# Fitting an antibody to a Rieske domain

The target is a Rieske domain-containing protein from a Poribacteria bacterium, and the binder is an antibody Fv with chains VH and VL. Every structure and binding outcome here is computed rather than measured.

Target sequence: MSDYTTVTKTSAIREGRGKAFTINGRRIAIFNENGEFCAVDNTCPHALGSLGRGRIRNGIAVCPVHGYAYDTKTGECQTDPRLRVRTYPVIVEDEEIKVEVKSDA

Starting design: VH: EVQLVESGGGLVQPGGSLRLSCAASGFNINFFIMHWVRQAPGKGLEWVASIMAILEETSYADSVKGRFTISADTSKNTAYLQMNSLRAEDTAVYYCARREDFAFAYWGQGTLVTVSS VL: DIQMTQSPSSLSASVGDRVTITCRASQSIGLGLAWYQQKPGKAPKLLIYSASTLASGVPSRFSGSRSGTDFTLTISSLQPEDFATYYCQQALFLTSTFGQGTKVEIK

Co-folded model of the target and the binder:
């Protein structure tokens, strides 16, 4: 079974920006960079800030609280190598953003 | 280890220009907010400018807006402060600092700029 | 613009004294306040961040507290090495403001 959830339309997230969503109790940030969409955990592990309120550039999402920077392909923190966020597969179909969040393991 | 080394200070006439450098090692400046802070002789600390290179975002104190420009060359891991239209009140030791959280945890040794006829 | 009003500008104290320095923000800054110690000819040294968290290696005689927009640095028992100038500082994402400083001198 596919765990892809339709989350929002591509127009809902501005270029260079993100937006946070709650899906089955999981907080996920989705970013738009040049019409390409990526998804990571919304909670910044450093101080629990919302990454979805931050910016993205060159594939790096930046938390708006302390500026901790995460590679959105690998989830690795560039600011502190001990930190990371989970990444999630994203597809876009008919201007709808869909994110795979696996139900029950 | 994190190190910050400022250079480029010196004596300059009013109305002149000077470029300060902050050479960083032990981290990639692209992913950190870098700051310039100055201290006039016998005076307190004054924040001057900041840059977050990955976002290409900068901010300036009102006292230097339009005259000073902060920049970064990430290939050299170096931040710069271009100071134009210098005034006597710009005389200070200039520190660069790396932001950690909402604090400046790492500082360079400072470089002295003297603006005098 | 956020203004940081630090008081007193200077104080005289003896070894063993309890010293209190205050800083008031002109508007809410949450916990976004740091304290620094600076000795002549040296770069500032971070003492406290997030209003009350001690930086690494800072002695426990230093403490910070917050009440609304009023922030306090306390030295519970002043030591000879604590005679210095102290600064409060707020930072937003890309902007920052320092207080004017408090010089702590030997009585």
């Amino acid at each position: 079974m596919s765990d892809y959830t339709t989350v929002t339309k591509t127009s809902a997230i501005r270029e260079g920006r993100g937006k946070a969503f709650t899906i089955n109790g999981r907080r996920i940030a989705i970013f738009n960079e040049n019409g390409e969409f990526c998804a990571v955990d919304n909670t910044c592990p450093h101080a629990l800030g919302s990454l979805g309120r931050g910016r993205i550039r060159n594939g790096i999402a930046v938390c708006p609280v302390h500026g901790y920077a995460y590679d959105t392909k690998t989830g690795e923190c560039q600011t502190d190598p001990r930190l990371r966020v989970r990444t999630y597969p994203v597809i876009v179909e008919d201007e709808e953003i869909k994110v795979e969040v696996k139900s029950d393991a | 280890e994190v190190q910050l080394v400022e250079s480029g200070g010196g004596l300059v006439q009013p109305g002149g220009s000077l470029r300060l450098s902050c050479a960083a090692s032990g981290f990639n400046i692209n992913f950190f907010i870098m700051h310039w802070v100055r201290q006039a002789p016998g005076k307190g600390l004054e924040w001057v400018a900041s840059i977050m290179a990955i976002l290409e975002e900068t901010s300036y104190a009102d006292s230097v807006k339009g005259r000073f420009t902060i920049s970064a060359d990430t290939s050299k891991n170096t931040a710069y402060l271009q100071m134009n239209s210098l005034r006597a009140e710009d005389t200070a030791v200039y520190y660069c600092a790396r932001r950690e959280d909402f604090a400046f945890a790492y500082w360079g040794q400072g470089t002295l700029v003297t603006v005098s006829s | 613009d956020i203004q940081m009003t630090q008081s007193p500008s200077s104080l005289s104290a003896s070894v063993g004294d309890r010293v209190t320095i205050t800083c008031r923000a002109s508007q809410s800054i949450g916990l976004g306040l740091a304290w620094y110690q600076q000795k002549p000819g040296k770069a500032p040294k971070l003492l406290i961040y997030s209003a009350s968290t001690l930086a690494s290696g800072v002695p426990s005689r230093f403490s910070g507290s917050r009440s609304g927009t009023d922030f306090t640095l306390t030295i519970s028992s002043l030591q000879p090495e604590d005679f210095a100038t102290y600064y409060c500082q707020q930072a937003l994402f890309l902007t920052s403001t320092f207080g004017q400083g408090t010089k702590v001198e030997i009585k």

Numbering runs sequentially along each chain, without a standard antibody scheme. The second VH binding loop, CDR-H2, rests Met52, Ile54 and Leu55 on a patch around target Ile60 and Val62, while its Glu56 and Glu57 form salt bridges with target Arg57 and Arg55, respectively. VH Phe31 and Phe32 in CDR-H1 reach target Gln78 and Thr79. CDR-H3 meets target His46, Val65 and His66, and VL Phe93 lies against target Pro64 and Gly67.

## 1. VH Ile54Arg

VH Ile54 touches target Ile60 and makes a backbone hydrogen bond to target Arg57. Per the model, replacing it with arginine probably lowers affinity sharply.

No reliable binding pose emerges. A long, positive side chain likely suits neither nonpolar Ile60 nor positive Arg57. The starting design stays.

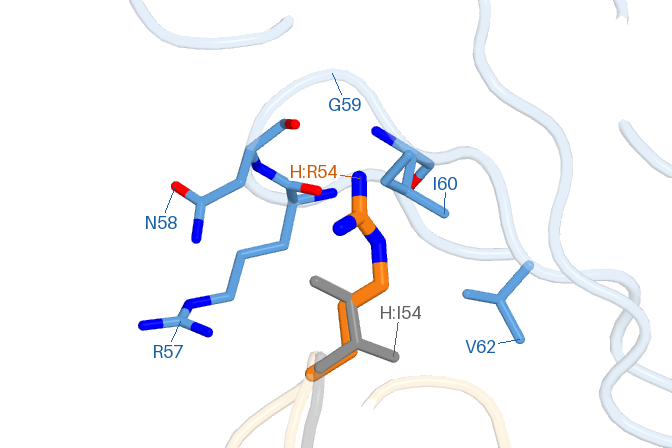
VH Ile54Arg overlaid on the earlier pose, with the old side chain gray, the new one orange, and target residues including Arg57 and Ile60 blue. The close-ups each come from a single predicted structure, whose polar contacts are dashed; a bond that most other predictions lack is treated as absent in the text.

## 2. VH Phe31Arg and Asp101Glu

VH Phe31 rests on target Ile60, Ala69 and Gln78, while VH Asp101 hydrogen-bonds to target His46 and touches His66. Carrying both replacements, the predicted complex appears far less stable than the best design so far.

The antibody's placement becomes uncertain. Trading a ring for a charge could be responsible, as could lengthening the acid. Neither replacement is kept.

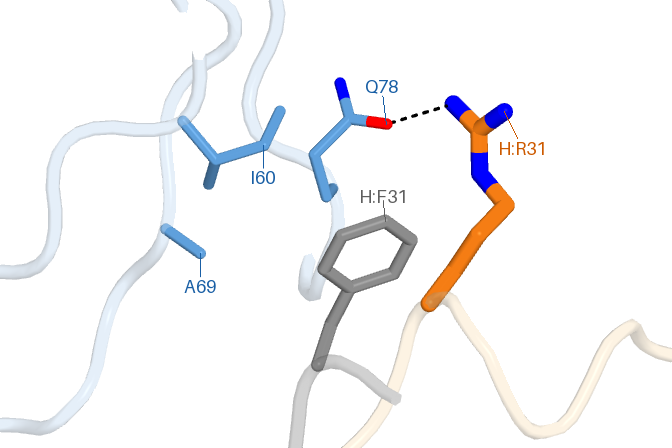
VH Phe31Arg beside target Ile60, Ala69 and Gln78.

## 3. VH Ile54Trp

Tryptophan puts a large ring system where isoleucine meets target Ile60. After this replacement, the binder is expected to hold on much more loosely than the best design so far.

The model finds no convincing pose. Tryptophan is also hydrophobic, so shape probably matters here too. Isoleucine stays.

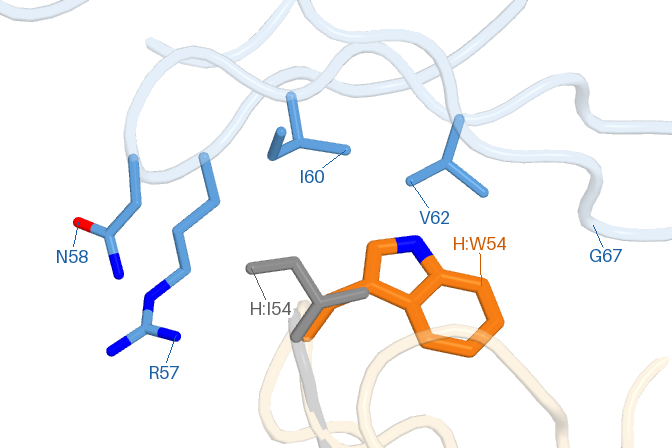
VH Ile54Trp overlaid on the earlier pose, near target Arg57, Ile60 and Val62.

## 4. VH Phe32Asn

This candidate swaps the ring lying against target Thr79 for a small amide. The replacement appears strongly detrimental to predicted binding.

There is no dependable pose to inspect, but asparagine plausibly offers too little nonpolar surface to cover the threonine. The candidate is dropped.

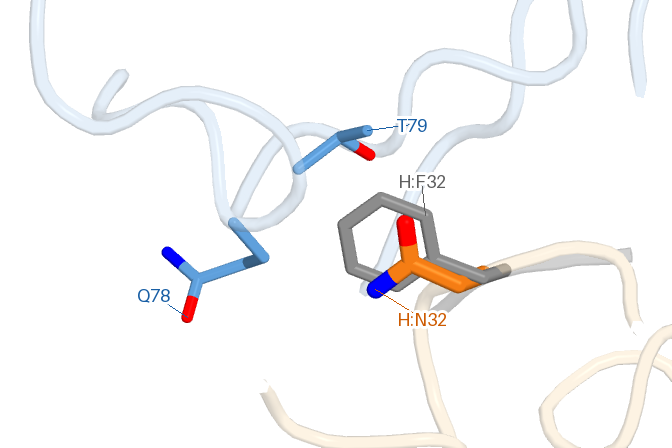
VH Phe32Asn beside target Gln78 and Thr79.

## 5. VH Phe32Tyr and Arg99Tyr

Tyrosines replace VH Phe32, which contacts target Thr79, and VH Arg99, which only grazes target Val65. Per the model, the pair probably reduces affinity greatly.

The binding arrangement is unresolved. The added hydroxyl at position 32 may fit poorly, or losing arginine may reshape CDR-H3, but the effects cannot be separated. Both original residues remain.

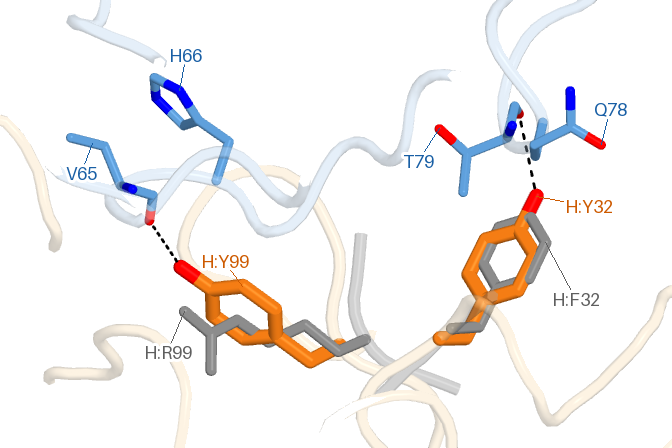
VH Phe32Tyr and Arg99Tyr with target Val65, His66, Gln78 and Thr79.

## 6. VH Leu55Ile

VH Leu55, nestled against target Arg55 and Val62, becomes its isomer. Carrying isoleucine, the modelled complex appears much less stable than the best design so far.

No trustworthy pose results. Isoleucine branches closer to the backbone, which may disturb the fit or the loop's shape. Leucine stays.

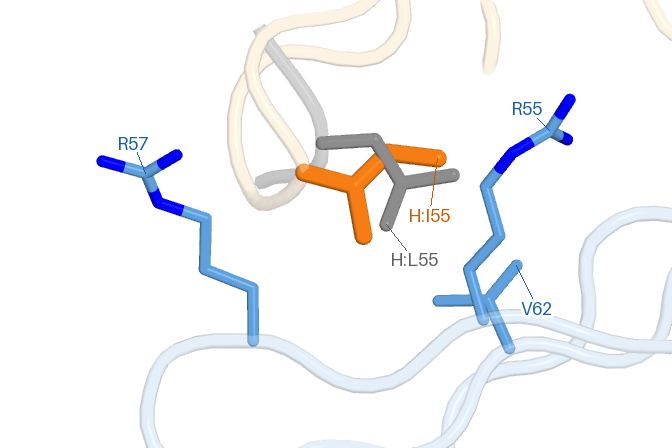
VH Leu55Ile near target Arg55, Arg57 and Val62.

## 7. VH Phe102Asp

In CDR-H3, Phe102 leans on target Val65 and His66. After its replacement with aspartate, the binder is predicted to hold on more tightly than the best design so far.

Yet Asp102 only brushes target His66, and VH Asp101 stops packing against that histidine, so the contacts do not explain the gain. A small, polar residue may simply suit the loop better. Asp102 is carried forward.

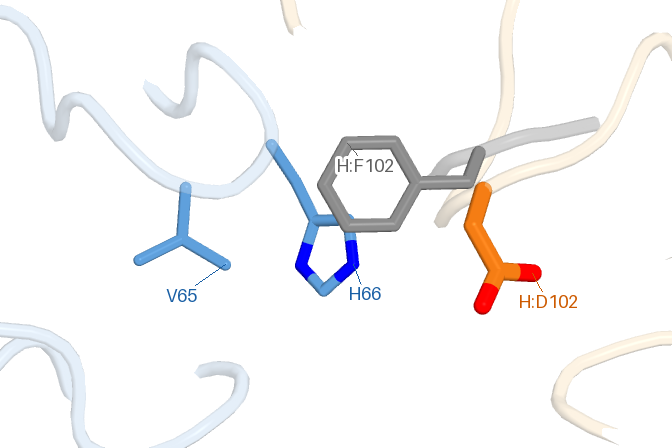
VH Phe102Asp beside target Val65 and His66.

## 8. VH Phe31Val

Valine replaces the ring spanning target Ile60, Ala69 and Gln78. In the prediction, this appears highly detrimental to binding compared with the best design so far.

Val31 reaches only Gln78, and VH Ile54 loses its backbone hydrogen bond to target Arg57. The ring's reach seems to help seat the neighboring loop as well. Phe31 stays.

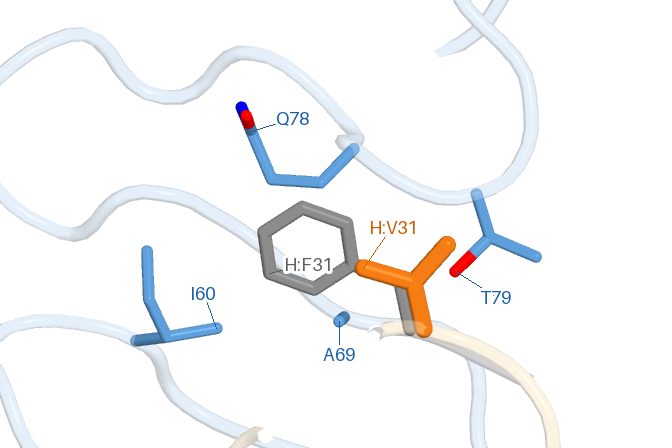
VH Phe31Val with target Ile60, Ala69, Gln78 and Thr79.

## 9. VH Leu55Ser

Small, polar serine takes the place of the leucine on target Arg55 and Val62. Per the model, this probably causes a large drop in affinity.

The antibody has no clear placement. Serine likely cannot fill the space against the valine and the arginine's hydrocarbon stem. The candidate is set aside.

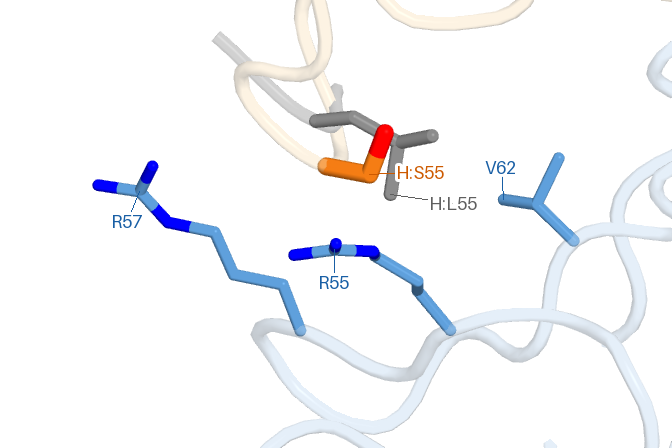
VH Leu55Ser near target Arg55, Arg57 and Val62.

## 10. VH Leu55Phe

Here the leucine touching target Arg55 and Val62 becomes a flat aromatic residue. Carrying phenylalanine, the computed complex appears far less stable than the best design so far.

With no reliable pose, the cause is uncertain, but the rigid ring may not fit where leucine does. It is not kept.

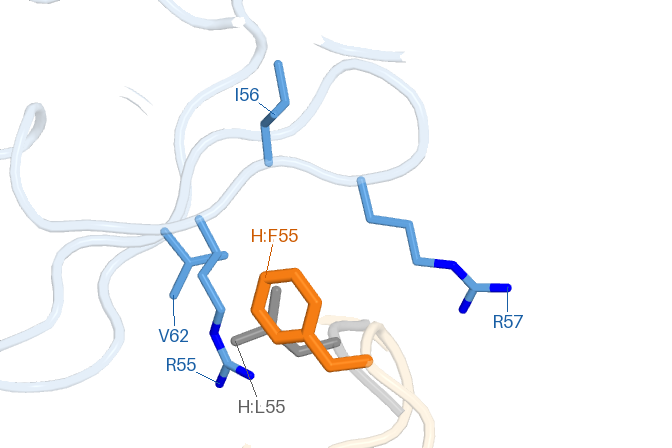
VH Leu55Phe among target Arg55, Ile56, Arg57 and Val62.

## 11. VH Leu55Trp

Tryptophan brings more bulk to leucine's spot against target Arg55 and Val62. After this replacement, the binder is expected to grip far more loosely than the best design so far.

The pose is again unresolved. Smaller, larger and differently branched residues all fare poorly, suggesting a close match to leucine's shape. Leu55 remains.

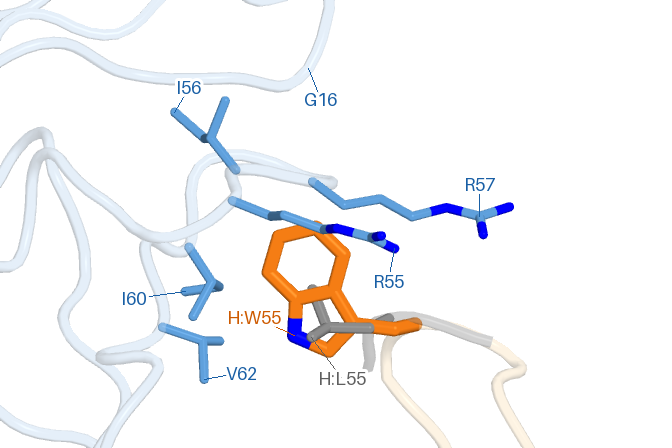
VH Leu55Trp with target Arg55, Arg57, Ile60 and Val62.

## 12. VH Ile54Thr

Threonine keeps the branching of the isoleucine on target Ile60 but is smaller and polar. The replacement appears severely detrimental to modelled binding.

No well-defined pose emerges. Together with arginine and tryptophan, this suggests the position needs a medium-sized, nonpolar side chain. Ile54 is retained.

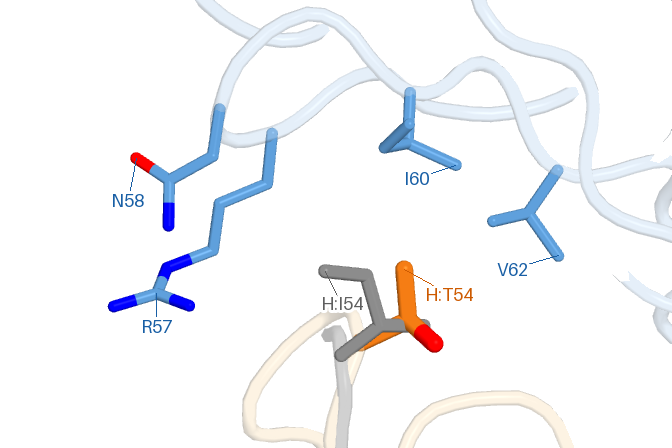
VH Ile54Thr near target Arg57, Asn58, Ile60 and Val62.

## 13. VH Phe31Asp

A short acid replaces the ring covering target Ile60, Ala69 and Gln78. Per the model, this probably weakens affinity greatly.

The antibody cannot be placed with confidence. Like valine, aspartate likely lacks the necessary reach, and it also brings charge to a partly nonpolar surface. Phenylalanine stays.

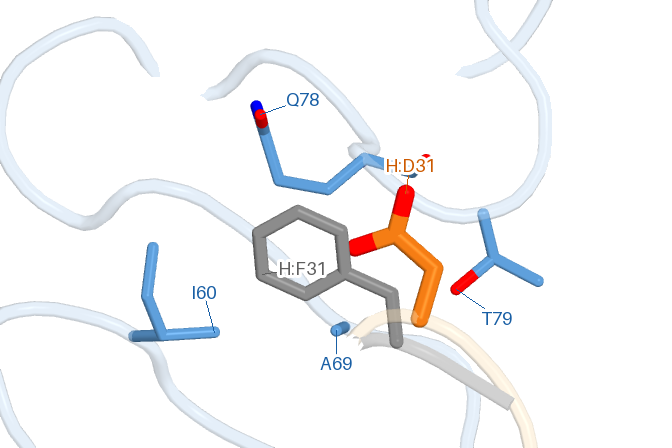
VH Phe31Asp overlaid on the earlier pose, near target Ile60, Ala69 and Gln78.

## 14. VH Glu100Gln and VL Phe93Tyr

VH Glu100 has no consistent target contact, while VL Phe93 at this stage touches target Val62, Pro64 and Gly67. Carrying both replacements, the predicted complex appears more stable than the best design so far.

VH Gln100 hydrogen-bonds to target Tyr68. VL Tyr93 keeps the contacts with Pro64 and Gly67 but not Val62, and VH Leu55 now also reaches target Ile56. The neutral amide's new bond may help, though neither replacement can be credited alone. Both are carried forward.

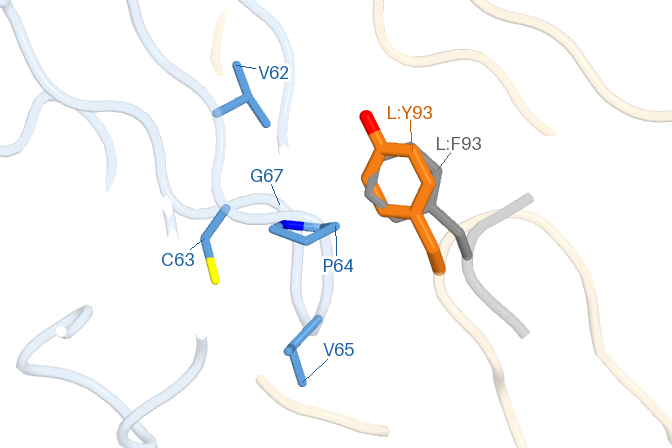
VL Phe93Tyr beside target Val62, Pro64 and Gly67.

## 15. VH Asp101Gly

VH Asp101 rests against target His46 and hydrogen-bonds to it. After glycine removes that side chain, the binder is predicted to hold on more tightly than the best design so far.

Gly101 gives up His46 and makes a backbone hydrogen bond to target Tyr68. Glycine's flexibility and small size may let the loop approach the tyrosine more easily. The replacement is kept.

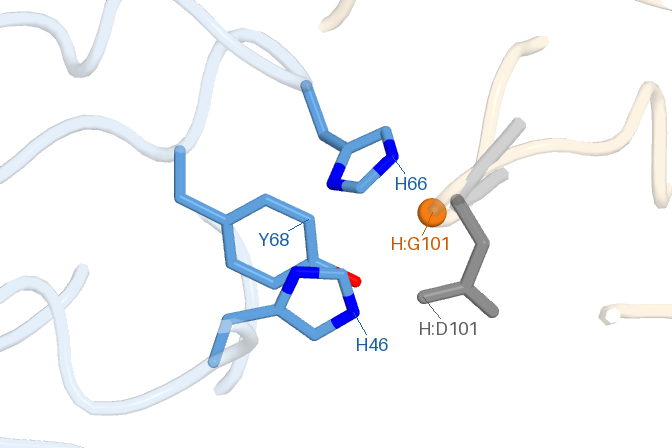
VH Asp101Gly with target His46, His66 and Tyr68.

## 16. VL Gly32Asp

In CDR-L1, Gly32 makes no lasting contact with the target. Replacing it with aspartate appears beneficial to predicted binding compared with the best design so far.

VL Asp32 lies against target His66 and hydrogen-bonds to it. The carboxylate likely gives the histidine a polar partner across a gap that glycine cannot span. This replacement is also kept.

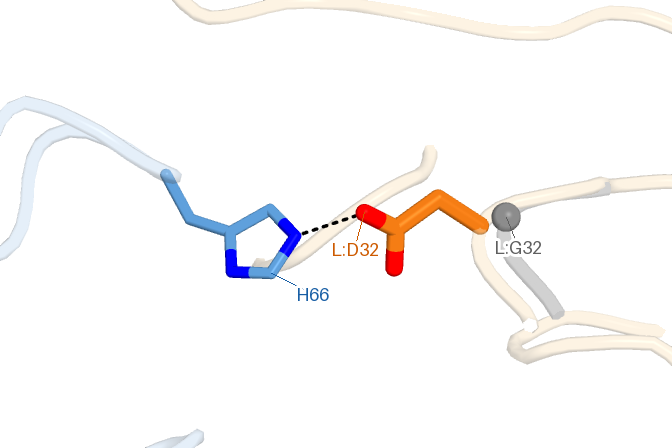
VL Gly32Asp beside target His66.

## What this target wants from a binder

The best design overall combines VH Glu100Gln, Asp101Gly and Phe102Asp with VL Gly32Asp and Phe93Tyr. It is predicted to bind far better than the starting design, with a confidently modelled interface.

Final design: VH: EVQLVESGGGLVQPGGSLRLSCAASGFNINFFIMHWVRQAPGKGLEWVASIMAILEETSYADSVKGRFTISADTSKNTAYLQMNSLRAEDTAVYYCARRQGDAFAYWGQGTLVTVSS VL: DIQMTQSPSSLSASVGDRVTITCRASQSIGLDLAWYQQKPGKAPKLLIYSASTLASGVPSRFSGSRSGTDFTLTISSLQPEDFATYYCQQALYLTSTFGQGTKVEIK

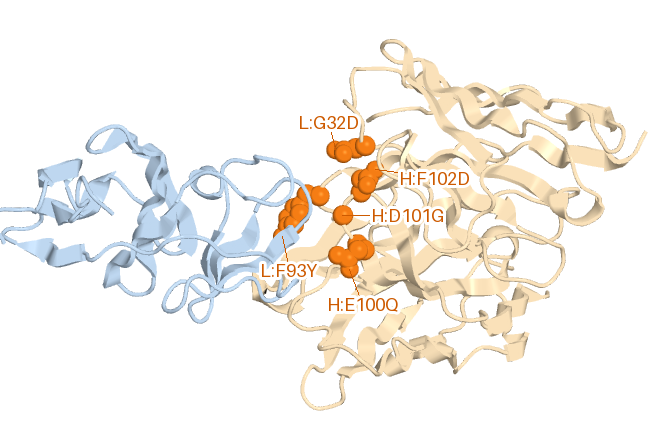
The whole final complex, with the target pale blue, the binder pale orange, and side chains that differ from the start as orange spheres.

The predictions favor closely fitted nonpolar side chains over target Ile60 and Val62, supplied by VH Phe31, Met52, Ile54 and Leu55. Aromatic rings flank this patch, with VH Phe32 on target Thr79 and VL Tyr93 on target Pro64, Gly67 and, in the final model, Val62. VH Glu56 and Glu57 keep their salt bridges to target Arg57 and Arg55, though no candidate tests them.

Around target His66 and Tyr68, the predictions favor polar partners and a flexible backbone: aspartate at VL 32, glycine at VH 101 and aspartate over phenylalanine at VH 102. Glutamine at VH 100 fits this pattern but is tested only together with VL Tyr93.

They argue against shrinking or charging VH Phe31, putting a small polar residue at VH 32, or changing the size or shape of VH Ile54 and Leu55, even by as little as swapping leucine for isoleucine.